User: The target is an SCP2 domain-containing protein from Chloroflexota: MVTPRYFPPKELLRSAAMSRSRDDIARLFPEMVARFDPQKAEGINANVQFDLAGENGGLYWLKIADQQATLGEGRIENPKMTVRGAADDFAALAHGELNPMQAFMSGRIKIQGDMGLALRFMNMFNLG

The starting nanobody, numbered sequentially along its chain, is: QLQLQESGPGLVKPSETLSLTCTVSGGSISNSSATWSWIRQPPGKGLEWIGHIDSSGKPDYNPSLKNRVTISVDTSKNQFSLKLSSVTAADTAVYYCARITTEIFAPPSRGQGTLVTVSS

Computed backbone of the complex, before any changes:
């Protein structure tokens, strides 16, 4: 018998060595929209810009109108707030690994614009 | 240079009002580019925004707490305060005050925090 194996499990190695692909990052936004609670968005009309930094980052937007959330890629006109951060930090937020308020207070996520909307945004999408 | 310091009782009985004051030094609370915020962290949980007050004196509160929260400012003492009514054990947390400005992606400033325990 081969001596006991001391290498980490395959799942652990993949987790430690793999960075998220662009497709993995793009998938975060449909997942966030799936958490949308229309009843908490009454009276809100807003464009939200996301600026994800890093190799697999990109520009994404959400439009909240008529108690609906729609998403797209690229830059949207007249964002009421812009959220900036590393793509991997957004993934951690979406997966519940990073608290949104902690991310903001520590500077991992930066926000420009309407702070009231930012805080209601977490409620509309059941984040945190 | 800006410093924020929380003060107030560390123990509050259930059903009573939690009252905290944040004293600001090294800068004026009347700064029009900032909001003055209260945030808390219950033991073993994440940070939760309670509310803020802007330079015009207009407060805005977390909807989950809105009916129990009052935030006010005393410019003569360079202080702002939190009152949270009808407390229960769920309100036990470390409470922080903070200065937040989002006009230029600036990071927030906060105090060291103060533990408030709700217990009979």
């Amino acid at each position: 018998m081969v001596t006991p194996r001391y290498f980490p499990p395959k799942e652990l190695l993949r987790s430690a060595a793999m960075s998220r692909s662009r497709d993995d990052i793009a998938r975060l936004f449909p997942e966030m929209v799936a958490r949308f609670d229309p009843q908490k968005a009454e009276g809100i009309n807003a464009n939200v810009q996301f600026d994800l930094a890093g190799e697999n980052g990109g520009l994404y937007w959400l439009k909240i109108a008529d108690q609906q959330a729609t998403l797209g890629e690229g830059r949207i006109e007249n964002p009421k707030m812009t959220v900036r951060g590393a793509a991997d930090d957004f993934a951690a937020l979406a997966h519940g690994e990073l608290n949104p308020m902690q991310a903001f207070m520590s500077g991992r996520i930066k926000i420009q614009g309407d702070m009231g909307l930012a805080l209601r945004f977490m409620n509309m999408f059941n984040l945190g | 240079q800006l410093q924020l310091q929380e003060s107030g009782p560390g123990l509050v009985k259930p059903s009573e009002t939690l009252s905290l004051t944040c004293t600001v030094s090294g800068g004026s609370i009347s700064n029009s580019s900032a909001t003055w915020s209260w945030i808390r962290q219950p033991p073993g949980k994440g940070l939760e925004w309670i509310g803020h007050i802007d330079s015009s004196g207009k407060p805005d509160y977390n909807p989950s707490l809105k009916n129990r929260v009052t935030i006010s400012v005393d410019t003569s003492k360079n202080q702002f305060s939190l009152k949270l009514s009808s407390v229960t054990a769920a309100d036990t947390a470390v409470y922080y005050c903070a200065r937040i400005t989002t006009e230029i992606f600036a990071p927030p400033s906060r105090g060291q925090g103060t533990l408030v325990t709700v217990s009979s």

Advisor: All structures and binding effects here are computed, and only experiments could confirm them.

User: The first trial pairs Asp60→Tyr in CDR2 with Glu103→Gln in CDR3. Asp60 forms a salt bridge with target Arg120, and Glu103 a backbone hydrogen bond to target Gln112. Is the predicted binder better, worse or equivalent?

Advisor: Worse, so the starting design remains the reference. No reliable bound structure emerges. Losing the salt bridge may contribute, but the two effects cannot be separated.

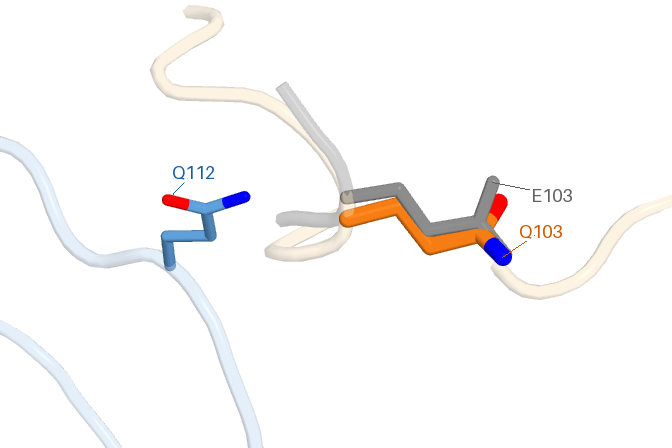
Glu103→Gln is shown near target Gln112, with the old side chain gray, the new one orange and the target blue. Only one of the repeated predictions is pictured each time, with dashes for its possible hydrogen bonds; only those that persist from model to model count as bonds in the text.

User: Ile104 in the binder's CDR3 has no stable target contact. Is Ile104→Ser predicted to bind more tightly than the reference?

Advisor: Yes, more tightly, and this becomes the reference. Ser104 grazes target Ile111 and Gln112, while binder Thr102 gains packing against target Gly113. A small polar residue may suit a spot that offers a hydrophobic side chain little to rest on.

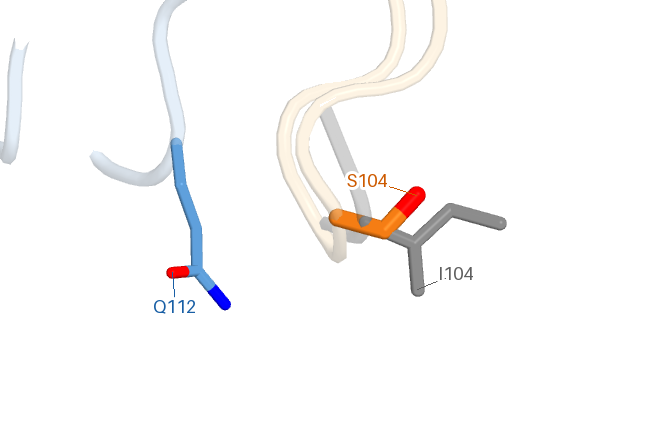
Ile104→Ser is shown beside target Gln112.

User: Thr35 in CDR1 brushes target Met115. Is Thr35→Val expected to enhance or reduce affinity?

Advisor: It is expected to do neither, so the reference stays. Valine makes no lasting target contact, and the hydroxyl it replaces apparently contributes little.

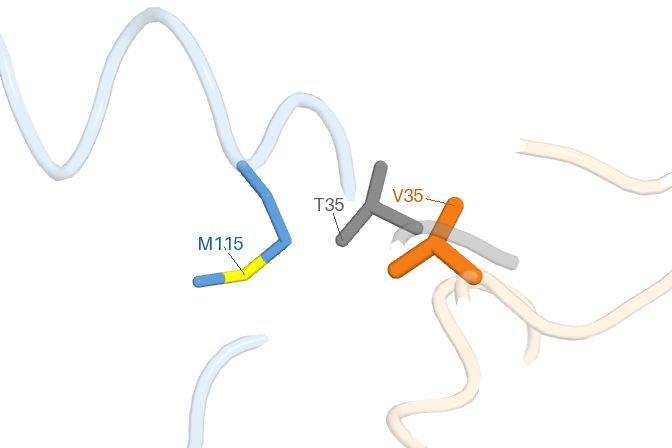
Thr35→Val is shown with target Met115.

User: Phe105 in CDR3 lies against the target's strand residues Thr82, Arg84, Lys110, Ile111 and Gln112. Evaluate Phe105→Ile: better, worse or equivalent?

Advisor: A worse binder is predicted. Isoleucine reaches only Lys110. Binder Thr102 also loses its packing with target Ile111, and binder Glu103 its backbone hydrogen bond to target Gln112. The broad ring probably spans these strands and steadies the loop in a way a shorter, branched chain cannot.

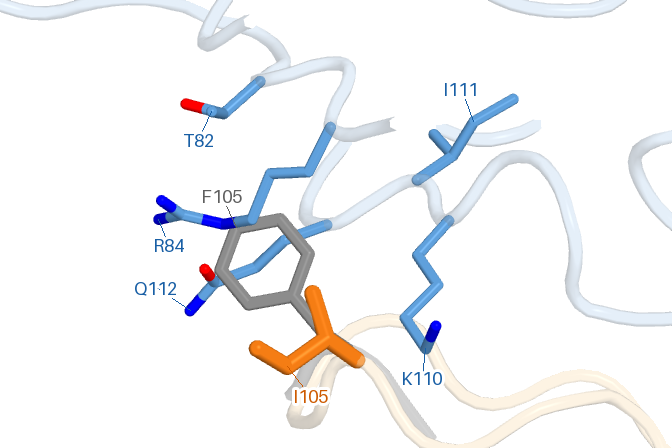
Phe105→Ile is shown against target Thr82, Arg84, Lys110, Ile111 and Gln112.

User: In CDR3, Ala98 lightly touches target Met105, and Ser104 grazes target Ile111 and Gln112. Does Ala98→Tyr with Ser104→His tighten predicted binding?

Advisor: No, it weakens it greatly, and no dependable complex is modelled. Both mutations add bulk that might crowd the interface or distort CDR3, though neither can be blamed individually.

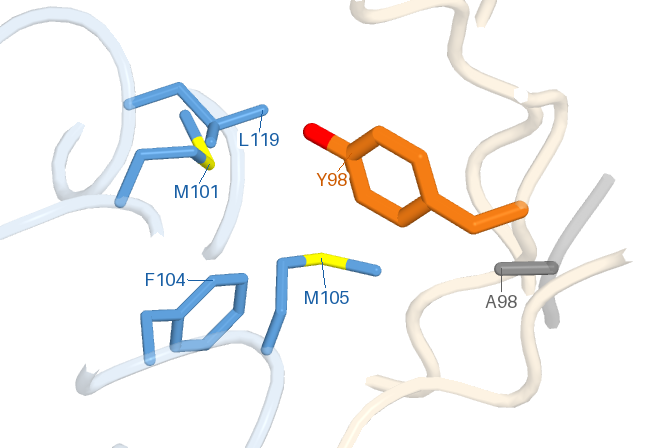
Ala98→Tyr is shown with target Met101, Phe104, Met105 and Leu119.

User: Is Ser104→Tyr with Pro108→Met expected to enhance or reduce affinity? The serine skims target Ile111 and Gln112, and the proline, also in CDR3, rests on the target's helical Phe104 and Met105.

Advisor: It is expected to reduce affinity sharply, with the binder's placement left uncertain. Removing proline's rigid ring could loosen the loop, or tyrosine could be too large.

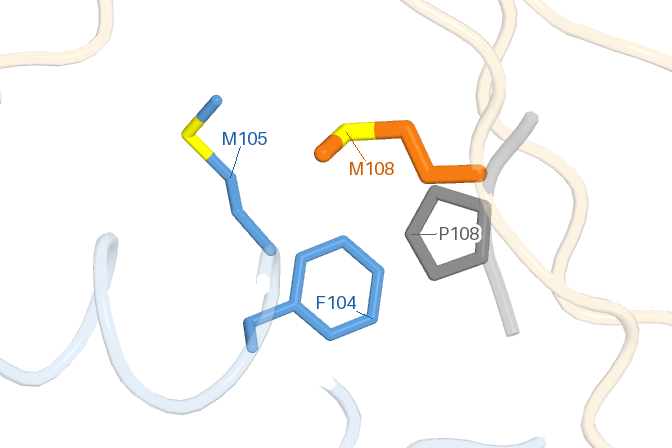
Pro108→Met is shown beside target Phe104 and Met105.

User: Ile29 in CDR1 makes no consistent contact with the target. How does Ile29→Val compare with the reference?

Advisor: It is predicted to be equivalent and is not kept. Valine also stays clear of the target, which may be why losing one carbon matters little here.

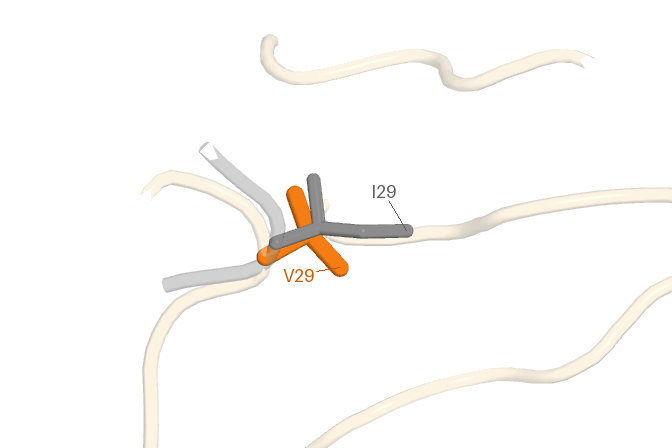
Ile29→Val is shown with no target residue near enough to draw.

User: The next trial combines Ile29→Val and Thr35→Val. Of the old residues, only Thr35 reaches the target, brushing its Met115. Is the pair predicted to bind more tightly?

Advisor: Yes, and both mutations join Ser104 in the reference. Val35 now packs against target Met115, while Val29 has no steady contact. Binder Thr102 loses its packing with target Ile111 and Gln112 and one hydrogen bond to the backbone of target Gly113. Neither mutation helps alone, so perhaps together they let CDR1 settle with a hydrophobic valine against the methionine.

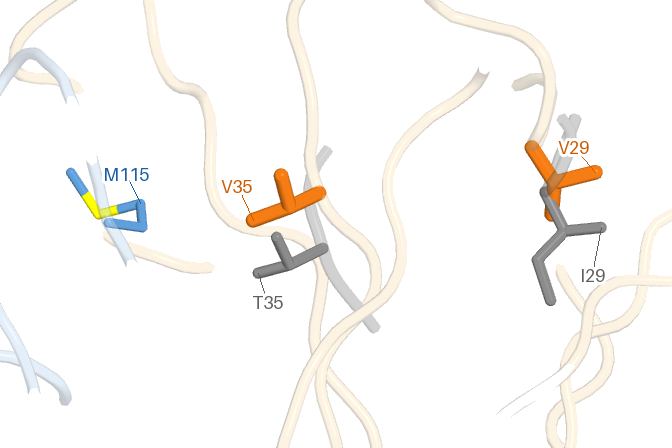
Ile29→Val and Thr35→Val are shown with target Met115.

User: Binder Ala98 just reaches target Met105, and binder Phe105 covers the target's strands. Should Ala98→Tyr with Phe105→Val enhance or reduce affinity?

Advisor: A large reduction is expected, with no trustworthy bound arrangement. Valine probably covers too little of the strands. Both trials containing Tyr98 fare very poorly, but neither isolates it.

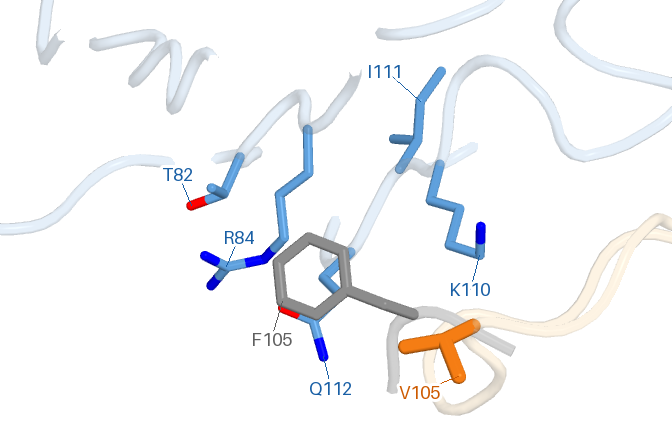
Phe105→Val is shown against target Thr82, Arg84, Lys110, Ile111 and Gln112.

User: Evaluate Ser104→Thr with Phe105→Trp. The serine grazes target Ile111 and Gln112, part of the strand surface under the phenylalanine.

Advisor: The prediction is a worse binder. Yet Thr104 keeps the light contacts, and Trp105 keeps the ring's partners while adding a hydrogen bond to target Gln112. Target Met115 gains binder Thr102 as a partner and loses binder His52. These contacts do not readily explain the decline.

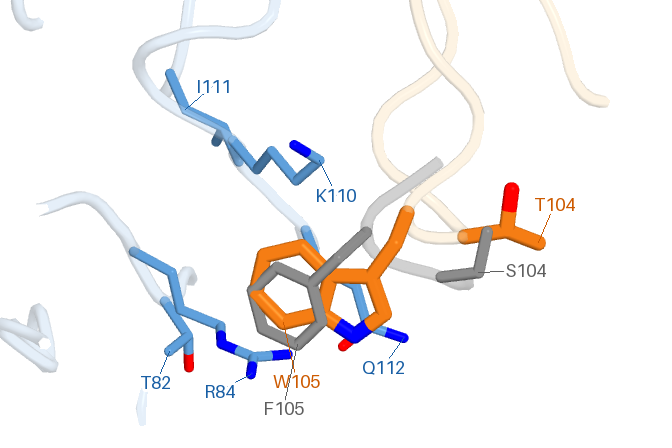
Ser104→Thr and Phe105→Trp are shown with target Thr82, Arg84, Lys110, Ile111 and Gln112.

User: The surface under binder Phe105 includes the target's positively charged Arg84 and Lys110. Does Phe105→Asp bind more tightly in the predictions?

Advisor: No, less tightly. Aspartate touches only Lys110, without a salt bridge, and binder His52 loses contact with target Met115. Complementary charge seems a poor substitute for the ring's broad packing.

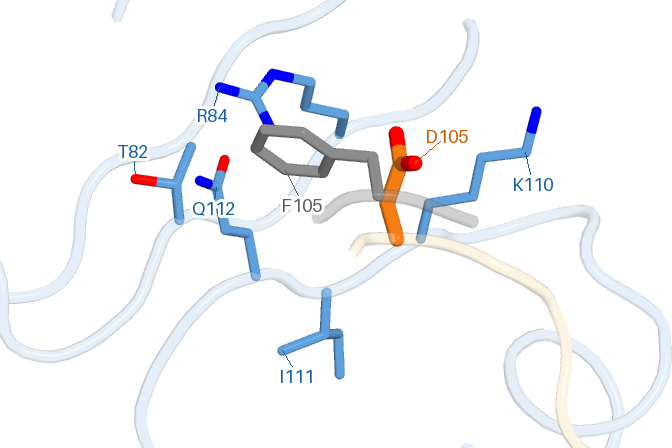
Phe105→Asp is shown against target Thr82, Arg84, Lys110, Ile111 and Gln112.

User: Binder Asp60 pairs with target Arg120, and binder Ser104 skims target Ile111 and Gln112. Is Asp60→Pro with Ser104→Ala expected to raise or lower affinity?

Advisor: It is expected to lower it. Pro60 has no stable target contact, Ala104 only brushes Gln112, and binder His52 comes away from target Met115. The lost salt bridge or proline's constraint on CDR2 could be responsible, though alanine may contribute.

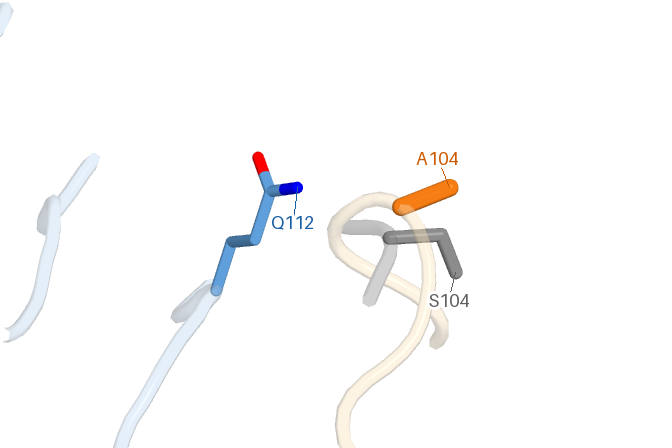
Ser104→Ala is shown beside target Gln112.

User: Phe105→Leu replaces the ring lying across the target's strands with an aliphatic chain. Better, worse or equivalent?

Advisor: Predicted binding is worse. Leucine holds target Lys110 and Gln112 but loses Thr82, Arg84 and Ile111, although binder Pro107 gains contact with target Gly107. As with isoleucine, hydrophobicity without the flat ring appears insufficient.

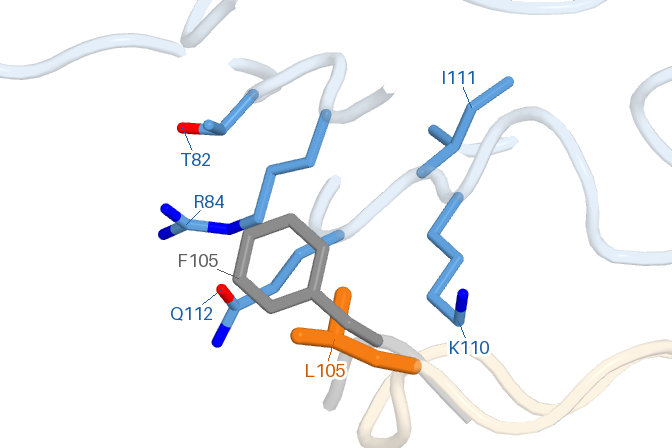
Phe105→Leu is shown against target Thr82, Arg84, Lys110, Ile111 and Gln112.

User: Thr101 in CDR3 has no persistent target contact. Is Thr101→Asp predicted to bind more tightly than the reference?

Advisor: Yes, far more tightly, and it becomes the reference. Asp101 itself only grazes target Ile111 and Met115. Elsewhere, binder Trp49, Asp60 and Pro63 gain packing with target Ala118, Gly116 and Asn123, respectively. The benefit may be indirect, with aspartate favoring a loop shape that seats the nanobody better against that helix.

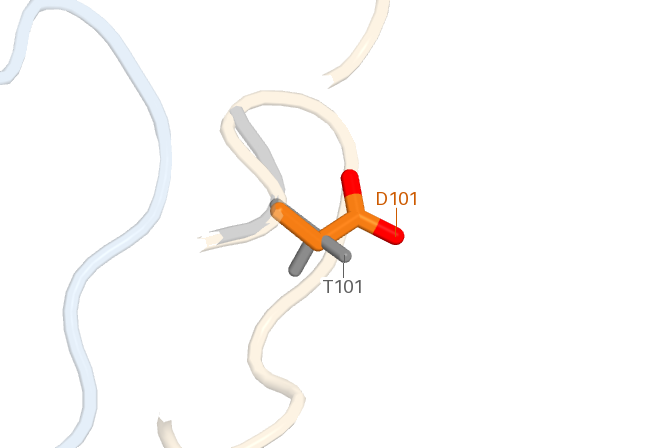
Thr101→Asp is shown with no target residue near enough to draw.

User: Binder Asp60 now rests against target Gly116. Is Asp60→Glu expected to enhance or reduce affinity?

Advisor: Neither is expected, so Asp60 stays. Glutamate keeps the charge and the Gly116 contact, suggesting room for its extra length but no reward.

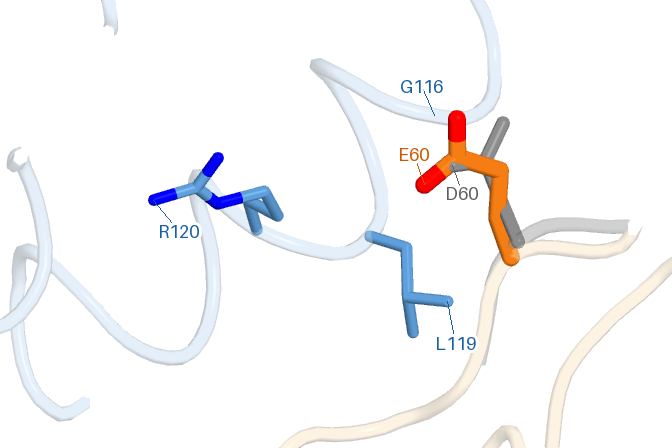
Asp60→Glu is shown with target Gly116, Leu119 and Arg120.

User: Which design ranks best overall?

Advisor: The one carrying Ile29→Val, Thr35→Val, Thr101→Asp and Ile104→Ser. It has a confidently modelled interface and is predicted to bind far better than the start: QLQLQESGPGLVKPSETLSLTCTVSGGSVSNSSAVWSWIRQPPGKGLEWIGHIDSSGKPDYNPSLKNRVTISVDTSKNQFSLKLSSVTAADTAVYYCARIDTESFAPPSRGQGTLVTVSS

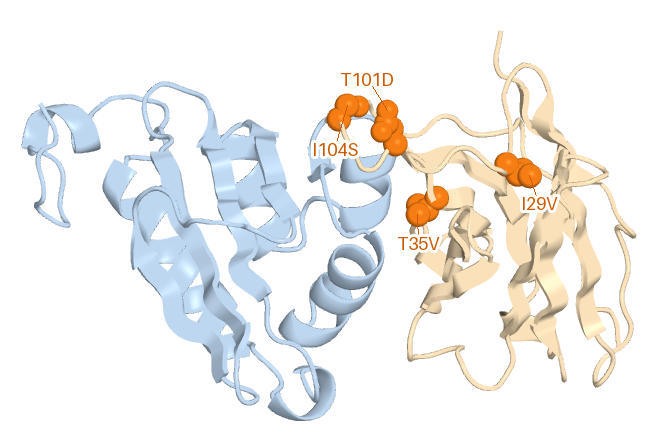
The final complex shows the target in pale blue, the binder in pale orange and the mutated side chains as orange spheres.

User: What does this target want from a binder?

Advisor: The predictions favor a largely hydrophobic face against its helices. Framework Ile39, Leu47 and Trp49 together cover target Met101, Phe104, Met105 and Leu119. Binder Val35, His52 and Ile100 meet target Met115, and binder Pro108 rests on target Phe104 and Met105. Along the strands, they favor phenylalanine at binder position 105, with binder Thr102 making backbone hydrogen bonds to target Gln112 and Gly113.

In supporting binder positions, they favor aspartate at 101, a small polar serine at 104, valines at 29 and 35 together, and either acidic residue at 60. They argue against aliphatic or acidic replacements for Phe105. Bulk at 98 or 104, tryptophan at 105, and removing Pro108 or the acid at 60 also look unfavorable, though that evidence comes only from paired mutations.